# Side-chain swaps in an antibody Fv against 30S ribosomal protein S24e

The target is 30S ribosomal protein S24e from Bacteroidota: MKKESKILTLHPEGKKGVNISLTRYEQIKKFIIDTVRTKKEISFGALADLAVSKLTGKFDGKVTWYIVTVKLDLEARRMIERIPGTSPHQLRIPAKKPTDPKK

The starting Fv (chains H: and L:, each numbered sequentially; target residues carry no prefix) is: VH: DVKLQESGGGLVQPGGSLKLSCAASGFTFKNFGMSWVRQTPEKRLEWVAYISSKGSDKYYPDTVKGRFTISRDNAKNTLYLQMNSLKEDTAMYYCARDSNKTTRSEAADVWGAGTTVTVSS VL: DIQMTQSPSSLSASLGGKVTITCKASQDINTYLAWYQHKPGKGPRLLIHYASTLQPGIPSRFSGSGSGRDYSFSISNLEPEDIATYYCLQSLPPDTFGGGTKLEIK

This is the structural model for those sequences.
Amino acid sequence: MKKESKILTLHPEGKKGVNISLTRYEQIKKFIIDTVRTKKEISFGALADLAVSKLTGKFDGKVTWYIVTVKLDLEARRMIERIPGTSPHQLRIPAKKPTDPKK
Amino acid sequence: DVKLQESGGGLVQPGGSLKLSCAASGFTFKNFGMSWVRQTPEKRLEWVAYISSKGSDKYYPDTVKGRFTISRDNAKNTLYLQMNSLKEDTAMYYCARDSNKTTRSEAADVWGAGTTVTVSS
Amino acid sequence: DIQMTQSPSSLSASLGGKVTITCKASQDINTYLAWYQHKPGKGPRLLIHYASTLQPGIPSRFSGSGSGRDYSFSISNLEPEDIATYYCLQSLPPDTFGGGTKLEIK
Repeated sequence: MKKESKILTLHPEGKKGVNISLTRYEQIKKFIIDTVRTKKEISFGALADLAVSKLTGKFDGKVTWYIVTVKLDLEARRMIERIPGTSPHQLRIPAKKPTDPKK
Repeated sequence: DVKLQESGGGLVQPGGSLKLSCAASGFTFKNFGMSWVRQTPEKRLEWVAYISSKGSDKYYPDTVKGRFTISRDNAKNTLYLQMNSLKEDTAMYYCARDSNKTTRSEAADVWGAGTTVTVSS
Repeated sequence: DIQMTQSPSSLSASLGGKVTITCKASQDINTYLAWYQHKPGKGPRLLIHYASTLQPGIPSRFSGSGSGRDYSFSISNLEPEDIATYYCLQSLPPDTFGGGTKLEIK
């Protein structure tokens, strides 16, 4: 492909998402899903710390920007969720696998 | 010594354009992301643009998106901000070096003294 | 976007005294918070990053603390050079600043 594919991210509050590289989105999505699954639960701040530690130098760009953008998308798609009643809020993989909210 | 020096500010009419420059010295410019931050007449600080070290990523807040373009010339150690369709953009504009994220410092650690942009009839 | 509420907007204190400034984030920012000193005619000066870590060369009379959404910044043993405006910055993108605190020495 001469032109890099893009994805328009979702936002859990229905706000306008961002149009980003599909390759970058999938890289960050894999990181988030694998980390949340492995940790069972993790705060977003701790997830951001791990992302900075592991992904700096892997691409030219601000790792925290991508982590924020993709994390919001995955919450909107219900692929990760906040655990009720935790402080700071913890993230987990939902107990039931969500149907893709595509369209 | 690590130094950033902005230039190119001035008086411009609404709807006009202006290009700011920032000369960097004392560090390996091509290894750092760079930002523009402005201080409004109300003394609020606002981030207005970011560019990654190689220039592959650029980010803007909605207030300037589509009107401002950040760019860099790593061979000349210079950062730029092209500002078009100027309106409520009167401010002191600062050039800032974003810190290395692996040190857990996400905040800009070196700033210039700024250059003033005034938008008035 | 994350909003930062900084208070107070101004304060006046005596030389040798102590002041405390607070910032509250609209959501958890996990210590991705910095404190800046800003004097007229100069660029902002980074004092503290990651909520509590002093930048090299910054005197220990400056301190920061906090977690989650609630953060504090203190200056002890106030000196005349501390006359400035102080800002917090949260650095989970997009970066946003608190409204600033103008410090005067009476």

Every structure and effect described here is predicted, and none rests on measurement.

## H:p.Tyr59Leu

H:Tyr59 in CDR-H2 rests against target Trp65. Following the swap to leucine, the complex is predicted to be about equally stable, and the starting design remains the parent. Leucine still meets Trp65, suggesting that this contact does not require an aromatic ring.

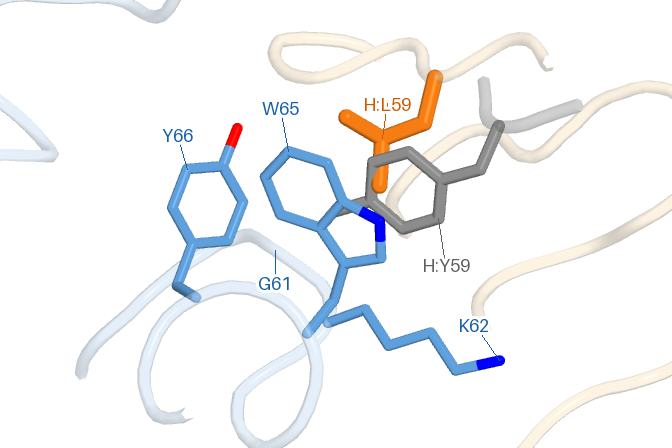
H:p.Tyr59Leu near Trp65 and Tyr66, with the old side chain gray, the new one orange and target residues blue. Here and below, any dashes link polar atoms that lie close in one sampled model; the text follows the consensus of the predictions, so the two can differ.

## H:p.Asp57Gly and L:p.Asn30Ser

H:Asp57 in CDR-H2 hydrogen-bonds to Tyr66, and L:Asn30 in CDR-L1 lies against Gly45. The mutant is predicted to bind better and becomes the parent. Glycine gives up Tyr66, while serine adds a hydrogen bond to the Gly45 backbone. The shorter polar side chain may fit better there, although neither swap is tested alone.

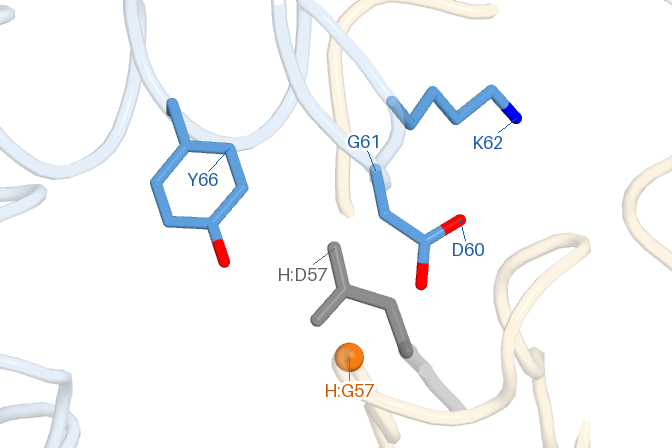
H:p.Asp57Gly near Asp60 and Tyr66.

## L:p.Pro93Ala

L:Pro93 in CDR-L3 contacts Thr64 and Trp65. The alanine form is predicted to grip the target more tightly and is carried forward. Its backbone hydrogen-bonds to Trp65, which also gains contact with H:Trp47 and H:Tyr50. Removing the proline ring frees a backbone amide and makes room, probably letting the tryptophan settle between the chains.

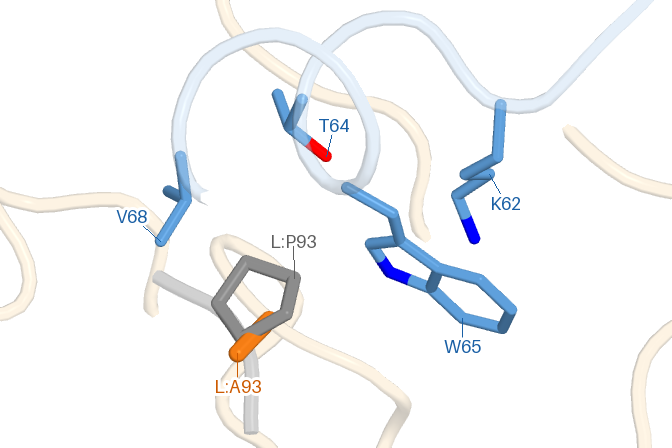
L:p.Pro93Ala beside Thr64 and Trp65.

## H:p.Tyr50Arg

H:Tyr50 in CDR-H2 lies against Gly61, Lys62 and Trp65. Once arginine is introduced, the Fv is predicted to become a far weaker binder, and the parent stands. The mutant cannot be placed reliably on the target. Plausibly, arginine sacrifices aromatic packing while bringing a positive charge close to Lys62.

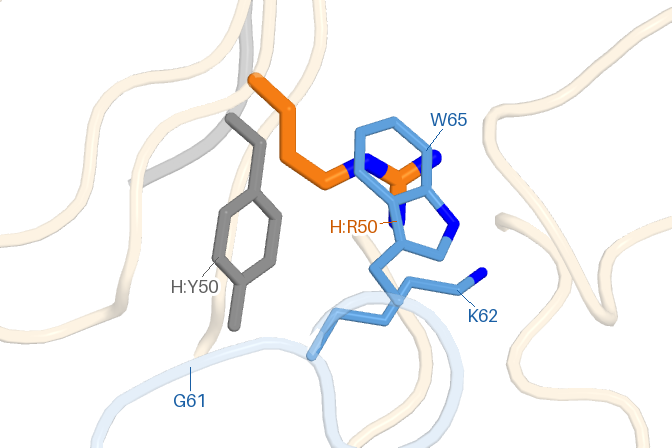
H:p.Tyr50Arg with Gly61, Lys62 and Trp65.

## L:p.Ala93Phe and L:p.Pro94Leu

In CDR-L3, L:Ala93 bonds to Trp65 through its backbone, and L:Pro94 leans on the same residue. With both swaps, predicted affinity falls, so neither is kept. Leucine preserves its Trp65 contact. Phenylalanine reaches Val68 but loses the backbone bond, and the bond from L:Leu92 to Thr64 also disappears. The added bulk probably displaces the loop.

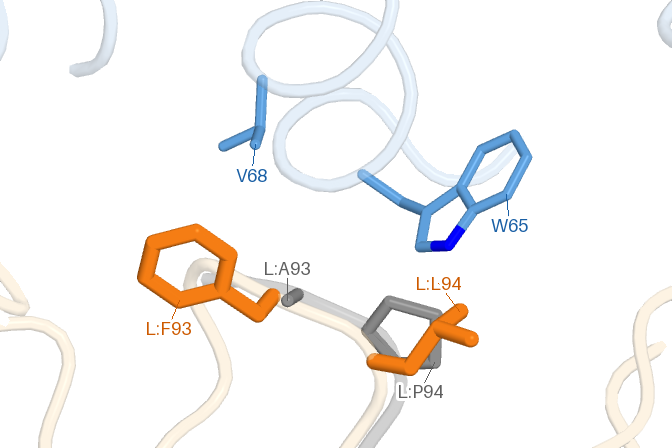
L:p.Ala93Phe and L:p.Pro94Leu with Trp65 and Val68.

## H:p.Ser52Asp and L:p.Tyr32Leu

H:Ser52 in CDR-H2 hydrogen-bonds to Asp60. L:Tyr32 in CDR-L1 bonds to Ala48 and Asp49 in a target helix and contacts Val52 and Thr64. Following these swaps, the modelled complex is far less stable, and the parent is retained. Aspartate bonds to Tyr66 but sits near the like-charged Asp60, while leucine only grazes Thr64. Repulsion and the lost tyrosine bonds may both contribute.

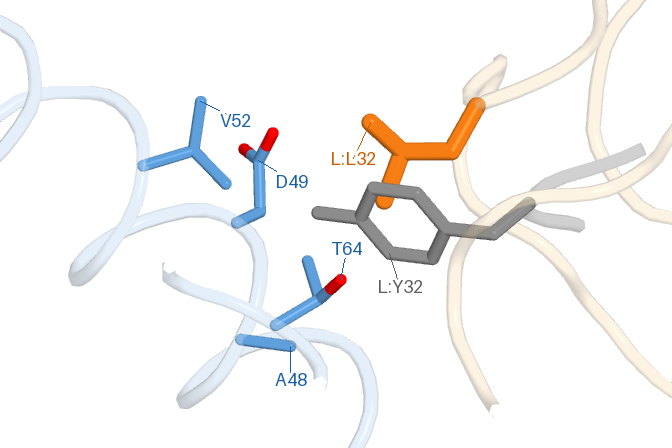
L:p.Tyr32Leu with Ala48, Asp49, Val52 and Thr64.

## H:p.Thr103Ile and L:p.Tyr50Thr

H:Thr103 in CDR-H3 brushes Val52, and L:Tyr50 in CDR-L2 hydrogen-bonds to Asp49. This mutant is predicted to bind worse and is dropped. Isoleucine contacts Asp49 and H:Arg104 forms a salt bridge to it, but threonine makes no lasting contact and L:Tyr32 loses its bonds to the helix backbone. The new contacts apparently cannot replace those of the tyrosines.

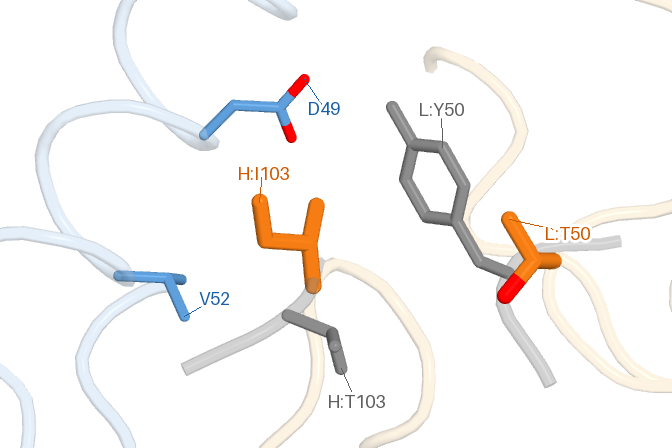
H:p.Thr103Ile and L:p.Tyr50Thr with Asp49 and Val52.

## H:p.Ala107Val and L:p.Ser91Tyr

H:Ala107 in CDR-H3 has no consistent target contact, while L:Ser91 in CDR-L3 bonds to Thr64 through its backbone. The doubly swapped form is predicted to grip more tightly and becomes the parent. Neither position changes its contacts, so these offer no direct explanation. H:Glu106 newly meets Val63, which may reflect an indirect adjustment of the loops.

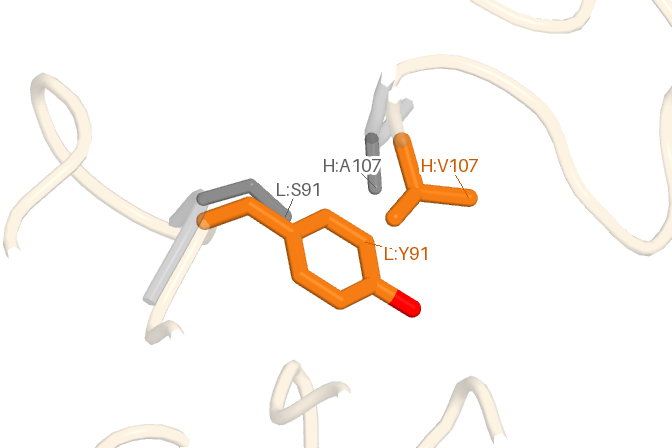
L:p.Ser91Tyr and H:p.Ala107Val, with no target residue near enough to draw.

## H:p.Gly33Asp and H:p.Gly57Asp

H:Gly33 in CDR-H1 does not engage the target, and H:Gly57 only skims Asp60. Once both aspartates are introduced, the Fv is predicted to become a tighter binder, and both are carried forward. The restored H:Asp57 bonds to Tyr66 and contacts Arg24. H:Tyr50 and H:Lys101 gain bonds to the backbones of Lys62 and Phe59, respectively. Together these gains seem to outweigh placing H:Asp33 near the negative Asp60.

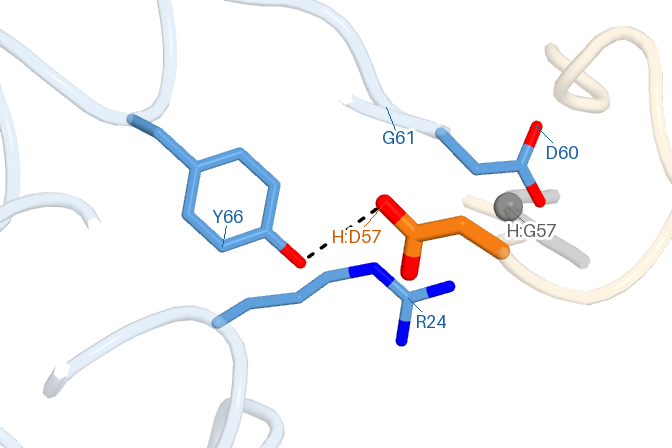
H:p.Gly57Asp with Arg24, Asp60 and Tyr66.

## H:p.Gly55Glu and H:p.Ser105Ala

H:Gly55 in CDR-H2 and H:Ser105 in CDR-H3 make glancing contact with Asp60 and Thr56, respectively. With these swaps, predicted affinity holds roughly steady, and the parent stays. Glutamate remains marginal and alanine has no stable contact. Both positions appear peripheral, although some neighbouring contacts rearrange.

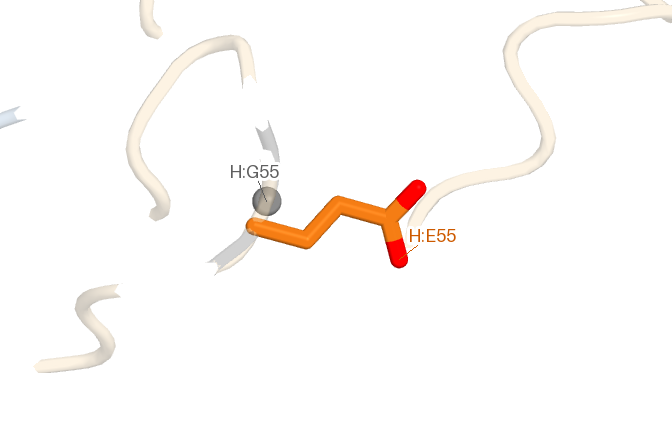
H:p.Gly55Glu, with no target residue within drawing range.

## H:p.Tyr50Met and H:p.Asp98Leu

H:Tyr50 contacts Lys62 and Trp65 and bonds to the Lys62 backbone, while H:Asp98 in CDR-H3 forms a salt bridge with that lysine. Following the swaps, the computed complex is less stable, and both are discarded. Each new side chain touches Lys62, but neither retains the polar interaction. A more hydrophobic setting probably compensates the lysine's charge poorly.

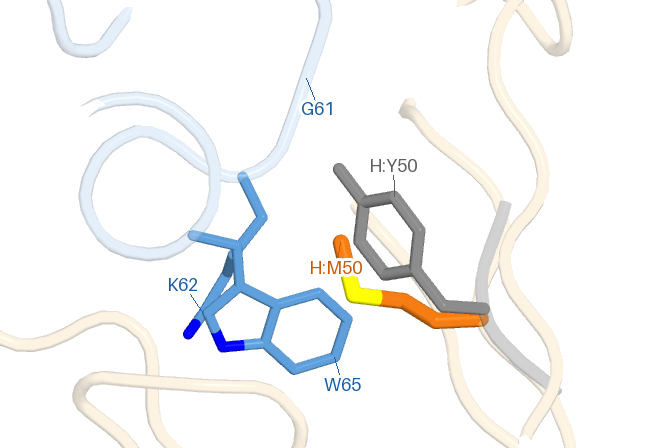
H:p.Tyr50Met with Gly61, Lys62 and Trp65.

## H:p.Ser56Trp and H:p.Lys101His

H:Ser56 in CDR-H2 hydrogen-bonds to Arg24 and Asp60. H:Lys101 in CDR-H3 lies along Thr56 and bonds to the backbones of Phe59 and Gly61. The mutant is predicted to bind worse and is set aside. Tryptophan holds Asp60 through a backbone bond but loses Arg24, and histidine scarcely reaches the target. Lost side-chain hydrogen bonds at either site could be responsible.

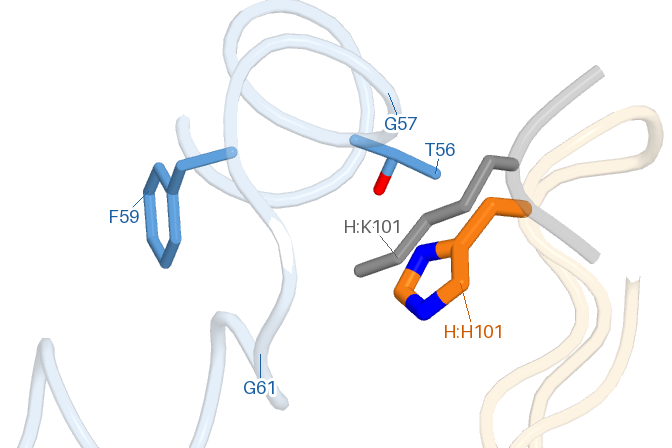
H:p.Lys101His with Thr56, Gly57, Phe59 and Gly61.

## H:p.Tyr59Arg and L:p.Leu92Ile

H:Tyr59 contacts Trp65 and bonds to Tyr66, while L:Leu92 in CDR-L3 covers Phe44, Thr64 and Val68. This form is expected to grip about as tightly as the parent, which is kept. Arginine retains only Trp65. Isoleucine covers the same patch without leucine's backbone bond to Thr64. Preserved packing, with new contacts from H:Arg104 and H:Glu106, may offset the losses.

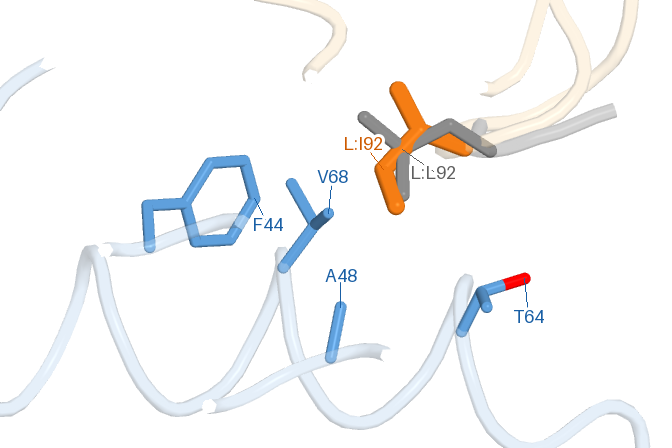
L:p.Leu92Ile with Phe44, Thr64 and Val68.

## H:p.Val107Ala and L:p.Ser30His

H:Val107 makes no lasting target contact, and in this parent L:Ser30 only brushes Phe44 and Gly45. Once the swaps are introduced, predicted binding is neither clearly tighter nor weaker, and the parent stands. Histidine sits against both residues, while H:Lys101 loses contacts, so the changes may cancel. The tolerated reversion hints that H:Val107 is dispensable, without isolating its effect.

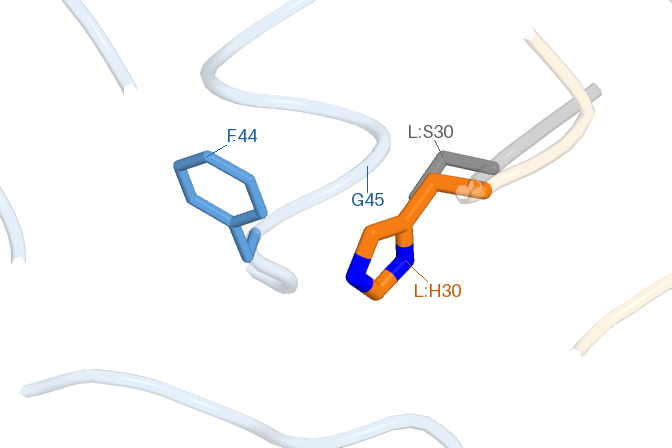
L:p.Ser30His beside Phe44 and Gly45.

## H:p.Lys101Asn and L:p.Tyr50Ser

H:Lys101 bonds to the Phe59 and Gly61 backbones, and L:Tyr50 to Asp49. With these swaps, predicted affinity falls, and neither is adopted. Asparagine instead makes a backbone-to-backbone bond with Gly57, and serine loses hold of the target. Both replacements are probably too short to reach the former partners.

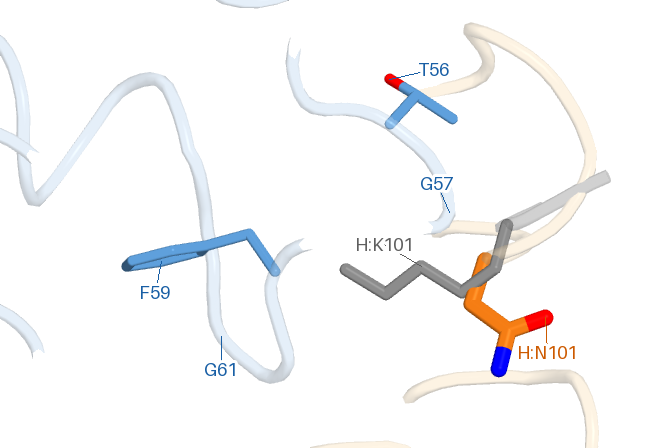
H:p.Lys101Asn with Gly57, Phe59 and Gly61.

## H:p.Asp57Met and H:p.Ser105Asp

H:Asp57 contacts Arg24 and bonds to Tyr66, whereas H:Ser105 grazes Thr56. Following these swaps, the complex is predicted to be far less stable, and the parent is retained. No dependable binding geometry emerges, so contacts cannot explain the result. Earlier mutants accommodate glycine and alanine at these respective sites, suggesting that added bulk or charge is the problem.

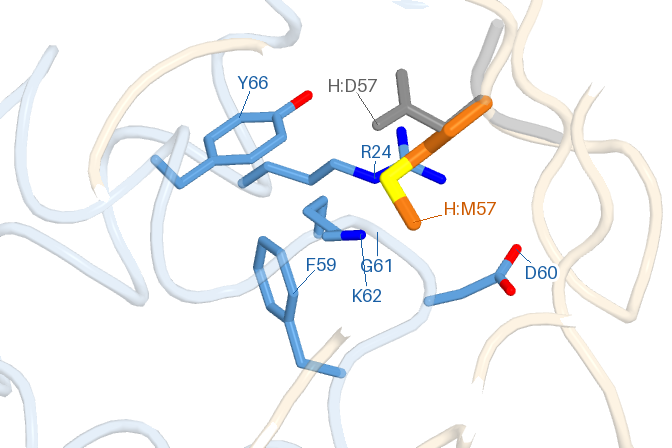
H:p.Asp57Met laid onto the parent's pose, with Arg24, Asp60 and Tyr66.

## H:p.Ser52Gly and H:p.Lys101Leu

H:Ser52 hydrogen-bonds to Asp60, and H:Lys101 to the backbone on either side of it. The mutant is predicted to bind worse and is dropped. Glycine disengages, leucine merely rests on Gly57, and H:Tyr50 and H:Ser53 each lose a hydrogen bond. Removing donors around this polar target loop is the likely cause.

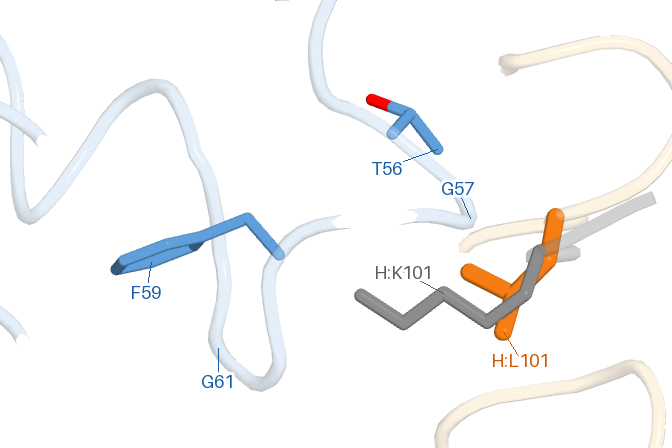
H:p.Lys101Leu with Gly57, Phe59 and Gly61.

## The resulting design and what the predictions favor

The best design carries H:p.Gly33Asp, H:p.Ala107Val, L:p.Asn30Ser, L:p.Ser91Tyr and L:p.Pro93Ala, with H:Asp57 restored. Of these, only L:p.Pro93Ala is tested alone. The design is predicted to bind far better than the starting Fv, through a confidently modelled interface.

Its sequence is: VH: DVKLQESGGGLVQPGGSLKLSCAASGFTFKNFDMSWVRQTPEKRLEWVAYISSKGSDKYYPDTVKGRFTISRDNAKNTLYLQMNSLKEDTAMYYCARDSNKTTRSEVADVWGAGTTVTVSS VL: DIQMTQSPSSLSASLGGKVTITCKASQDISTYLAWYQHKPGKGPRLLIHYASTLQPGIPSRFSGSGSGRDYSFSISNLEPEDIATYYCLQYLAPDTFGGGTKLEIK

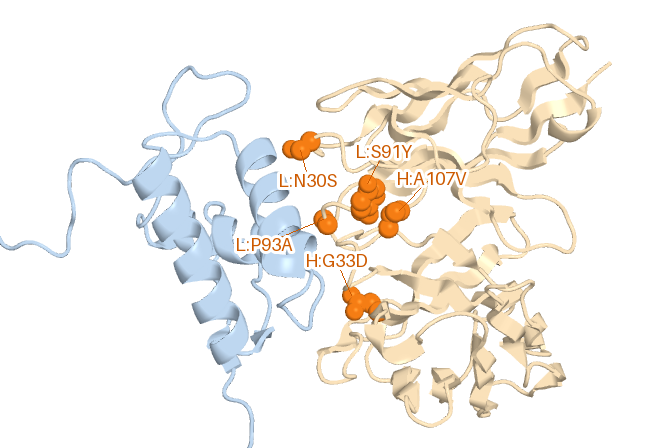
The final complex, with the target pale blue, the binder pale orange and side chains that differ from the start as orange spheres.

Around the target loop from Phe59 to Lys62, the predictions favor polar partners. Small hydroxyl side chains at H:Ser52, H:Ser53 and H:Ser56 surround Asp60, and the long donor H:Lys101 reaches the loop backbone. Lys62 is met by the acidic H:Asp98 and the aromatic H:Tyr50.

On the helices, the predictions favor L:Tyr32 and L:Tyr50 at Asp49, and a branched hydrophobic residue such as L:Leu92 over Phe44 and Val68. Trp65 is best served by a small residue with a free backbone amide, as in L:Ala93, with H:Trp47, H:Tyr50 and L:Pro94 supplying packing. H:Asp57 bonds to Tyr66, and H:Glu106, although never swapped, bonds to Thr56 and Thr64.

The predictions tolerate the swaps tried at H:Gly55, H:Tyr59 and L:Ser30. They disfavor arginine in place of H:Tyr50 and, on the evidence of paired swaps, extra bulk at L:Ala93 and L:Pro94, an acid at H:Ser52, methionine at H:Asp57 combined with aspartate at H:Ser105, shortened light-chain tyrosines, and trading the polar bonds around Asp60 and Lys62 for hydrophobic contact.